# Nanobody design against a Flavobacterium T9SS type A sorting domain

The starting nanobody covers a largely hydrophobic patch of β-strands and a neighbouring loop on a T9SS type A sorting domain-containing protein from Flavobacterium. All structures and outcomes here are computed predictions, and none comes from an experiment.

Target sequence: MWARNAIPRYRVRMNNINKEELITNPTSFSLYPNPAVTAVTLSYSLELEGATLEIYDLTGRNITKKALSSADKEVTLSIDSYPAGMYMLVVKQADAMLWQHKLIIK

Starting nanobody: QVQLVESGGGSVQAGGSLRLSCAASGQTSVIYALGWFRQAPGKEREGVAALQVLFEKPYYADSVKGRFTVSLDNAKNTVYLQMNSLKPEDTALYYCAADLRVSRLPLDPNEYDYWGQGTQVTVSA

Numbering is sequential along each chain, with no antibody scheme. Residues belong to the binder unless marked as the target's.

At the start, Y32 in CDR1, L54 and F55 in CDR2, and V102 in CDR3 gather around target M88. The backbones of S29 and I31 hydrogen-bond to target Q100. Each design is made from the best design so far, and its edits are kept only if it scores higher.

## 1. Y32W/L54M

Y32W/L54M scores below the starting design. Y32 originally rests against target M88 and M97, and L54 against target M88, H101 and K102. With a larger ring and a more flexible chain in their places, the binder cannot be placed reliably, and neither edit can be singled out.

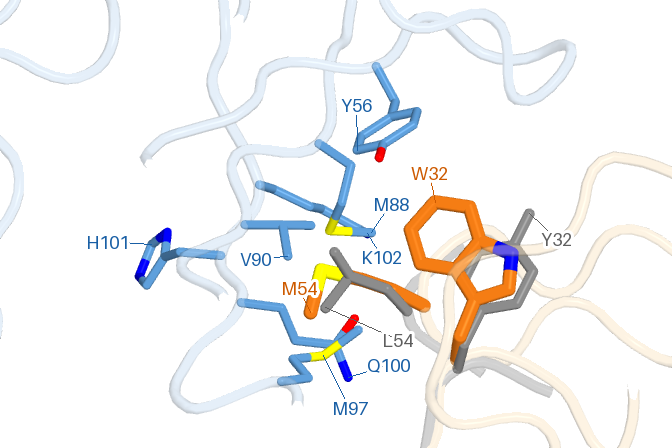
Y32W and L54M near target M88, M97 and H101, with old side chains gray, new ones orange and target residues blue. Throughout, dashed lines are the polar contacts of just the one model drawn; the text follows the consensus of the predictions, so the two can differ.

## 2. Y32D/F55M

Y32D/F55M scores far below the start, and its position on the target is uncertain. Aspartate brings a charge toward the target's methionines, while F55M removes a ring that touches target L58, M86, Y87, M88 and K102. Either could disrupt the hydrophobic contact.

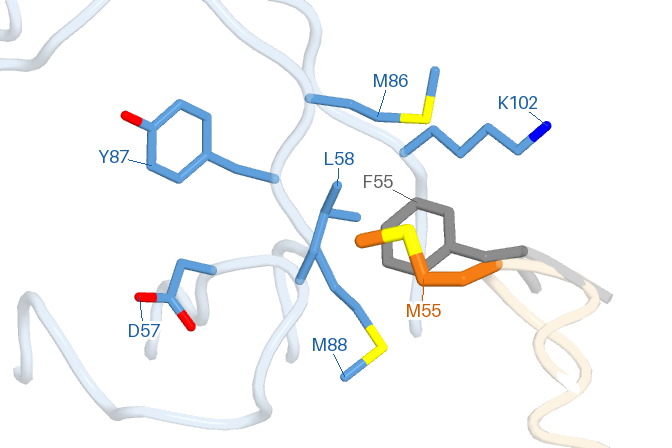
F55M laid onto the earlier pose, beside target L58, M86 and M88.

## 3. I31L

With I31L in CDR1, the design scores below the start. The backbone hydrogen bond to target Q100 survives, but the binder shifts and Y32 leaves target M97. Target R4 gains a salt bridge with E111 while coming close to the like-charged R101. Side-chain branching may influence how CDR1 sits.

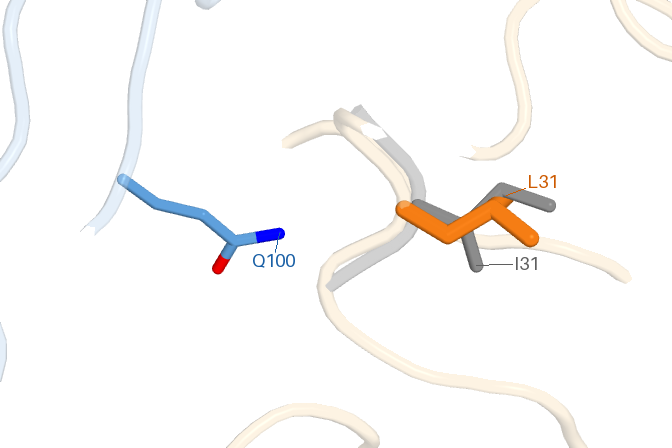
I31L beside target Q100, with the old binder laid onto the new pose.

## 4. V30D/L54Y

The pair V30D/L54Y scores far below the start and yields no dependable pose. Aspartate replaces a CDR1 valine that lies against target M97 and L98, and tyrosine adds bulk near target M88. Burying a charge and crowding the interface are both plausible costs.

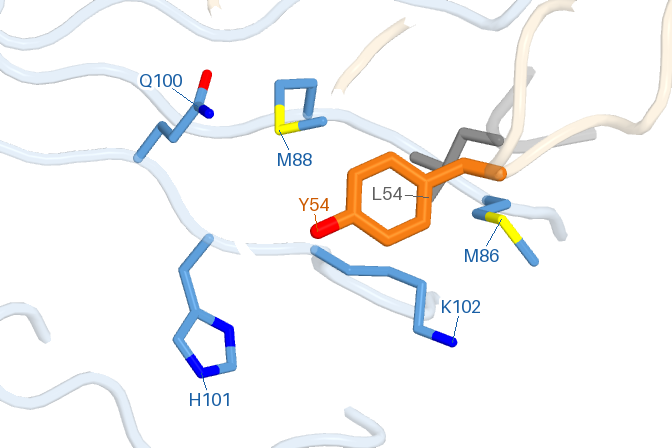
L54Y near target M88, H101 and K102.

## 5. L54F/V102T/R104S

L54F/V102T/R104S scores below the start. F54 keeps the leucine's partners. T102 hydrogen-bonds to target Y56 and K92 but gives up valine's contact with target M88, and S104 lacks arginine's contact with target G60. The binder shifts, gaining CDR2 contacts with target D57 and T59 but losing others, including the I31 bond to target Q100. The new hydrogen bonds apparently do not compensate.

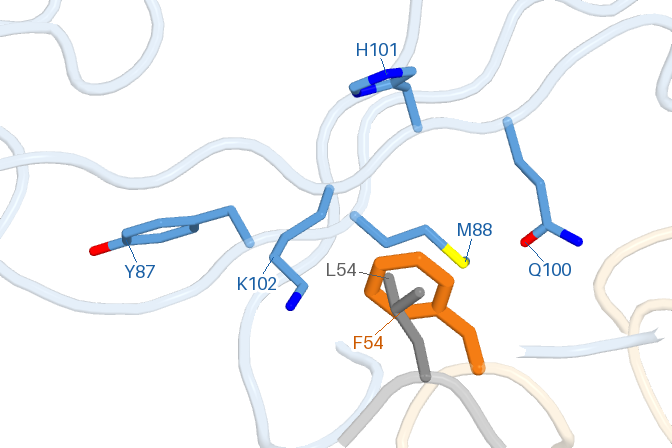
L54F among target M88, H101 and K102.

## 6. R101F

On its own, R101F in CDR3 scores far below the start, with no reliable placement. R101 only grazes target D95, so direct contacts do not explain so large a drop.

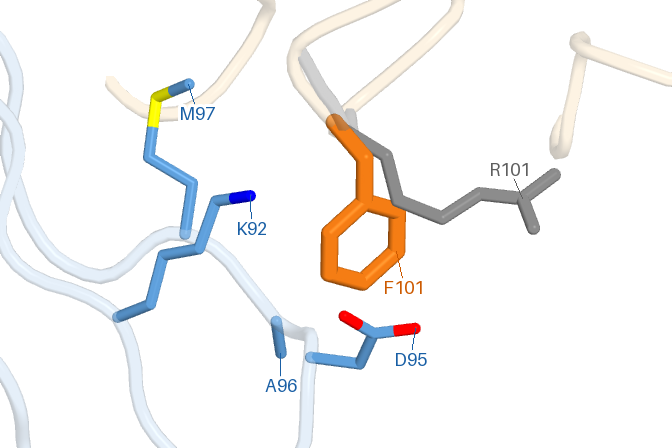
R101F laid onto the earlier pose, near target K92, D95 and M97.

## 7. Y32F

Y32F, which removes only a hydroxyl, scores below the start. The ring still meets target M88 and M97, but the binder moves and V102 comes off target M88. R101 gains contact with target D95, and R104 bonds to the backbone of target G60. The hydroxyl may help set the pose, though it has no identified partner.

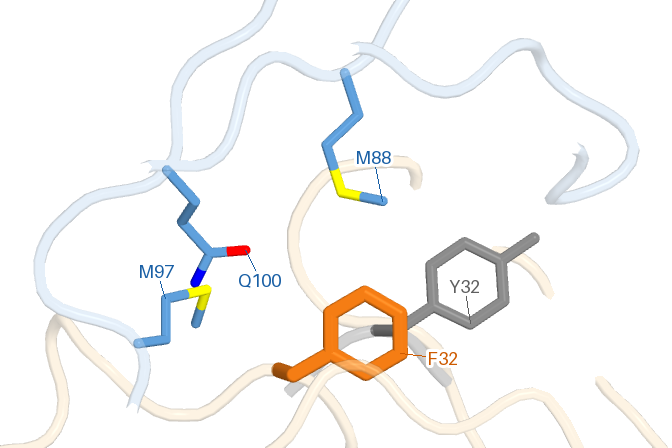
Y32F beside target M88, M97 and Q100.

## 8. G26Y/L54V

G26Y/L54V scores above the start and becomes the best design so far. The smaller V54 retains target M88 and K102 and trades target H101 for Q100. As the binder settles, V30 also reaches target Q100, S29 loses its bond there, and F55 exchanges target K102 for D57. Position 26 in CDR1 has no lasting contact before or after. A closer fit around valine is plausible, but the two edits are not tested separately.

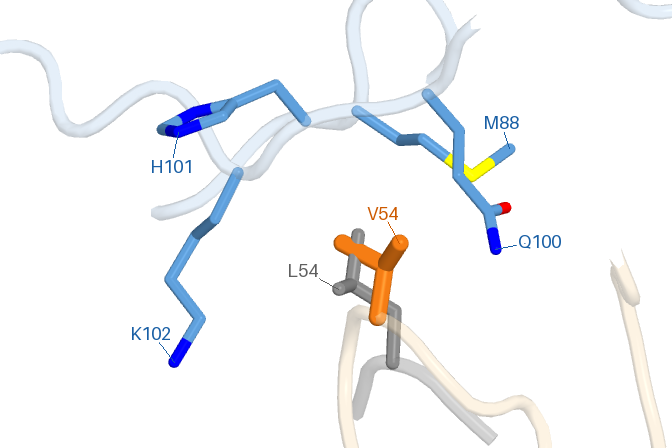
L54V among target M88, Q100 and K102.

## 9. F55Y/V102M

F55Y/V102M scores far below design 8, and no clear pose emerges. The added hydroxyl may be hard to accommodate where F55 meets target L58, M86 and M88. Methionine may also be too long for valine's place against target Y56 and M88.

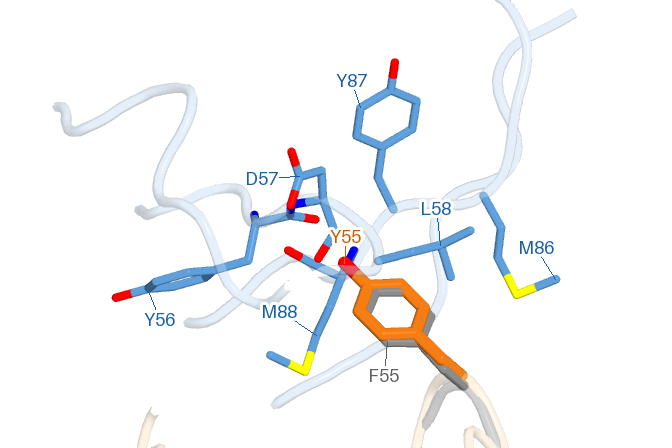
F55Y laid onto the earlier pose, near target L58, M86 and M88.

## 10. Y32R

The single edit Y32R scores far below design 8. It replaces the ring lying on target M88 with a flexible, charged chain, and the placement becomes uncertain. This suggests that the site needs tyrosine's flat, neutral face.

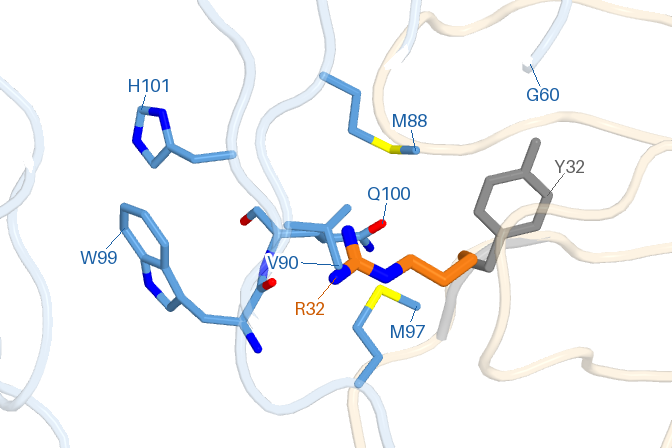
Y32R laid onto the earlier pose, near target M88, V90 and M97.

## 11. Y32R/L100F

Y32R/L100F also scores far below design 8, without a trustworthy pose. L100 in CDR3 only brushes target M97, and a ring there does not make up for the one removed from target M88.

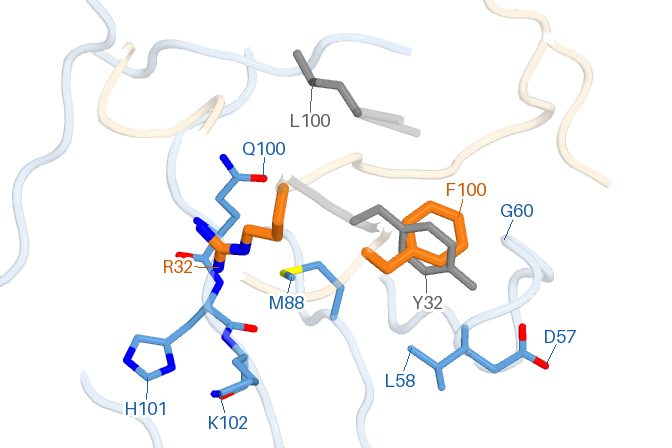
Y32R and L100F with target M88, Q100 and H101.

## 12. Y32W

With Y32W alone, the design scores far below design 8 and has no settled position. Aromatic character is evidently not enough against target M88, and the indole may be too large for tyrosine's space.

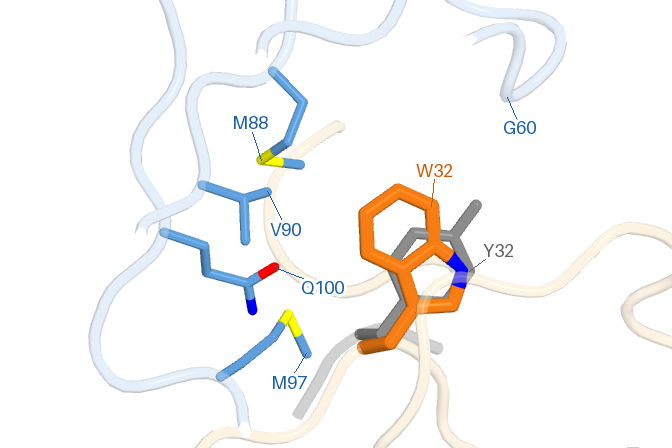
Y32W near target M88, V90 and M97.

## 13. Y32R/Y114V

Y32R/Y114V scores far below design 8, again with an unresolved pose. Y114 in CDR3 has no persistent target contact. Since Y32R alone causes a large drop, little can be learned about Y114V.

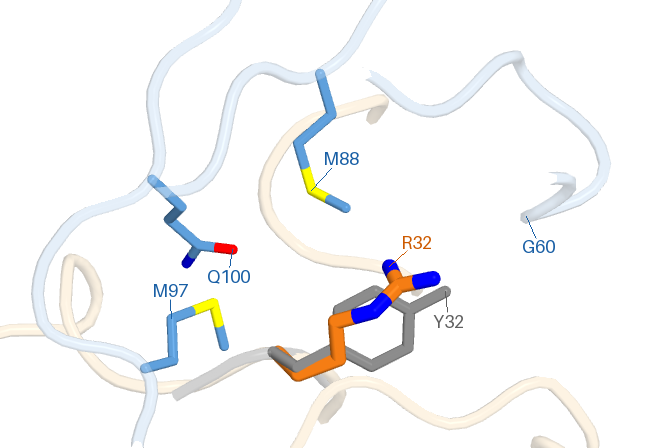
Y32R laid onto the earlier pose, beside target M88, M97 and Q100.

## 14. K57L

K57L in CDR2 scores above design 8 and is carried forward. Lysine's hydrogen bond to the backbone of target L58 gives way to a glancing contact with that residue. The binder shifts, and F55 returns from target D57 to K102. The bond may have been worth less than the cost of holding a charged, flexible chain beside a hydrophobic patch.

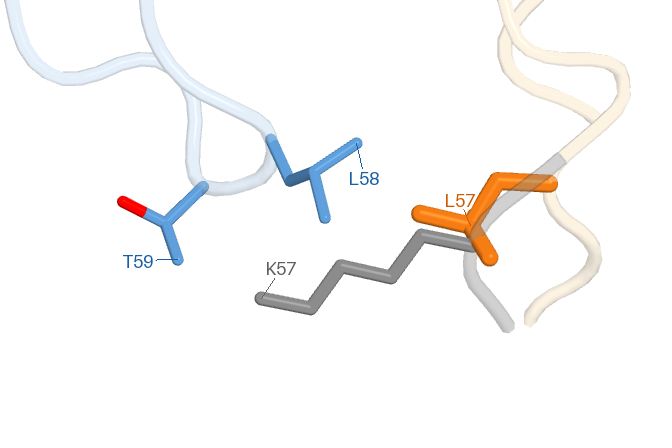
K57L beside target L58 and T59.

## 15. Y26R/Q27M/D99L

Y26R/Q27M/D99L scores above design 14, and all three edits are kept. In design 14, Y26 has come to lie on target W2 and bond to the backbone of target M1. R26 gives up both contacts, but M27 reaches target W2 and N5, which glutamine did not hold. R104 loses target R61, and position 99 in CDR3 has no stable target contact either way. Methionine against an indole is a plausible gain, though no edit is isolated.

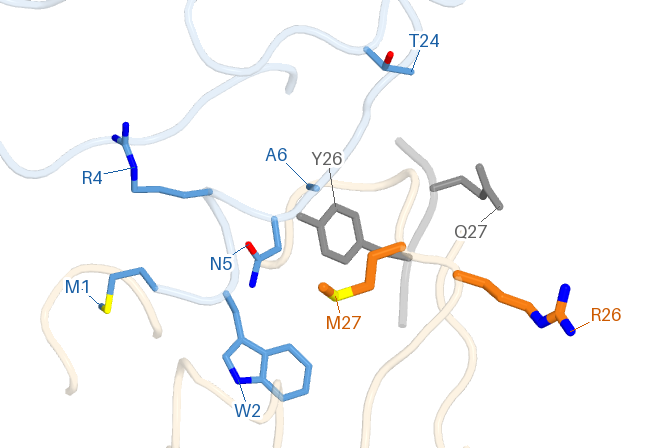
Y26R and Q27M near target M1, W2 and N5.

## 16. V30Y/L34Y/R104L

V30Y/L34Y/R104L scores far below design 15. Y30 adds contact with target W99 and a backbone hydrogen bond to target M97, while L104 keeps target G60 but loses T59. Y34 lacks leucine's contact with target W2, and in the shifted pose A24, M27 and I31 lose it too. Releasing that tryptophan probably outweighs the gains along the strand.

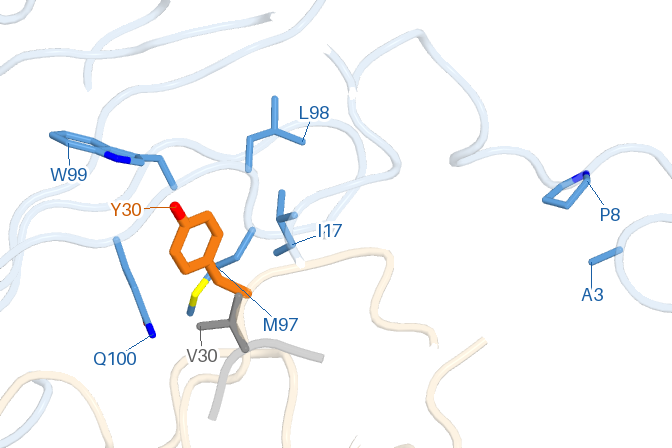
V30Y beside target M97, L98, W99 and Q100.

## 17. M27Q/R104G

With M27Q/R104G, the design scores far below design 15 and adopts a different pose. Position 27 lets go of target W2 and N5, and position 104 of target T59 and G60. Either loss could matter, and glycine may also loosen CDR3.

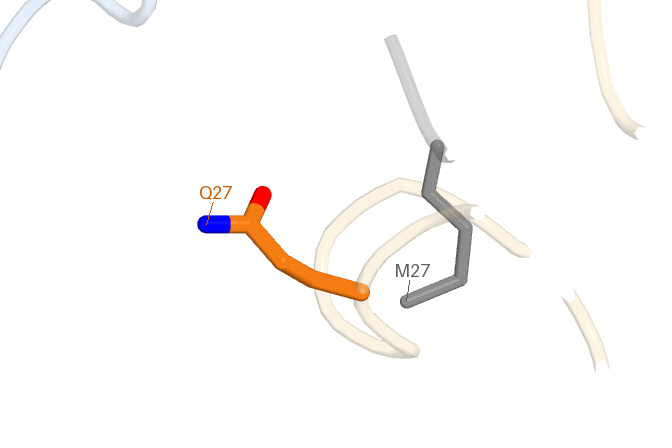
M27Q with the old binder laid onto the new pose and no target residue near enough to draw.

## 18. L34Y/F55Y

L34Y/F55Y scores far below design 15 and cannot be positioned with confidence. Both edits add bulk and a hydroxyl at hydrophobic contacts, one at target W2 and the other around target L58, M86 and M88. Either may fit poorly.

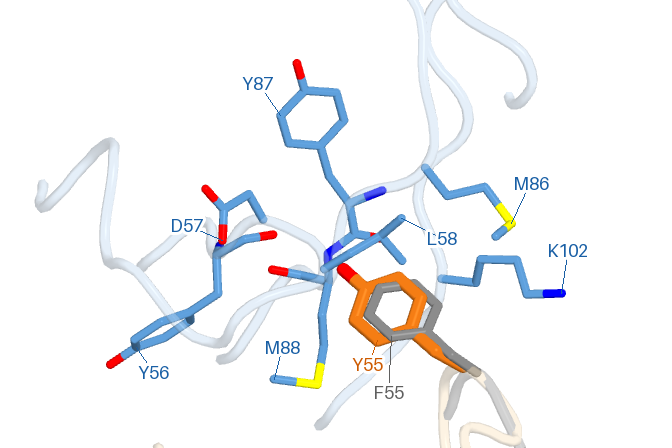
F55Y laid onto the earlier pose, beside target L58, M86 and M88.

## 19. V30F/L100I/R104Y

V30F/L100I/R104Y scores far below design 15. F30 adds target W99, I100 skims target M97 as leucine did, and Y104 retains only target G60. Elsewhere, M27 loses target W2 and V102 loses target M88. As in design 16, a ring at position 30 accompanies the loss of R104, so their effects cannot be separated.

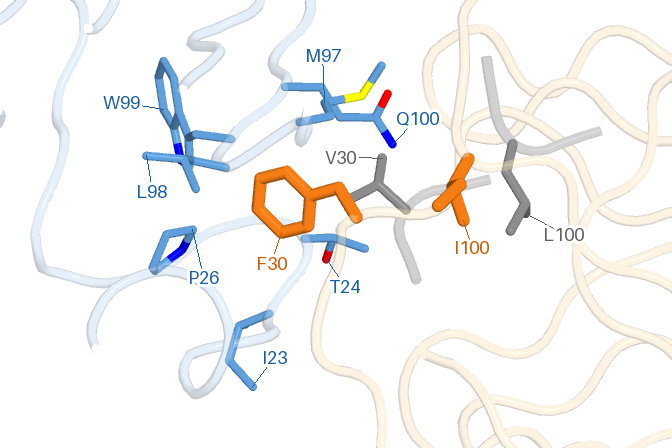
V30F and L100I near target M97, L98, W99 and Q100.

## What this target wants from a binder

Design 15 is the best overall. It carries G26R/Q27M/L54V/K57L/D99L, scores far above the start and has a confidently predicted interface.

Final nanobody: QVQLVESGGGSVQAGGSLRLSCAASRMTSVIYALGWFRQAPGKEREGVAALQVVFELPYYADSVKGRFTVSLDNAKNTVYLQMNSLKPEDTALYYCAALLRVSRLPLDPNEYDYWGQGTQVTVSA

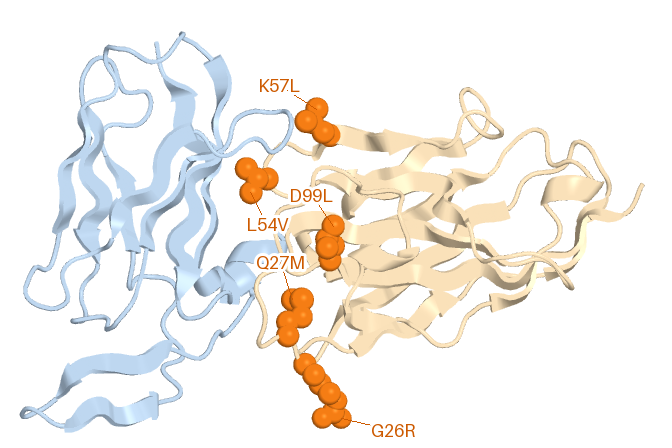
The final complex, with the target pale blue, the binder pale orange and side chains that differ from the start as orange spheres.

The predictions favor a closely fitted, mostly hydrophobic cluster around target M88: tyrosine at 32, phenylalanine at 55 and compact valines at 54 and 102. The evidence is clearest for Y32, where phenylalanine, tryptophan and arginine each score lower as single edits. The other three positions change only in combination. At nearby position 57, leucine is favored over lysine.

They also favor enclosing target W2 with the nonpolar A24, M27, I31, L34 and L72, while framework N74 and N77 hydrogen-bond to the target's N-terminal helix. V30 and the I31 backbone hold the strand around target Q100, and R104 covers target T59 and G60.

The predictions argue for keeping I31 and R101, and against charge at 32. Less directly, they disfavor charge or rings at 30, tyrosine at 34 or 55, larger residues at 54 and replacement of R104. Extra contacts bring no predicted benefit in designs that give up contact with target M88 or most of the enclosure of target W2.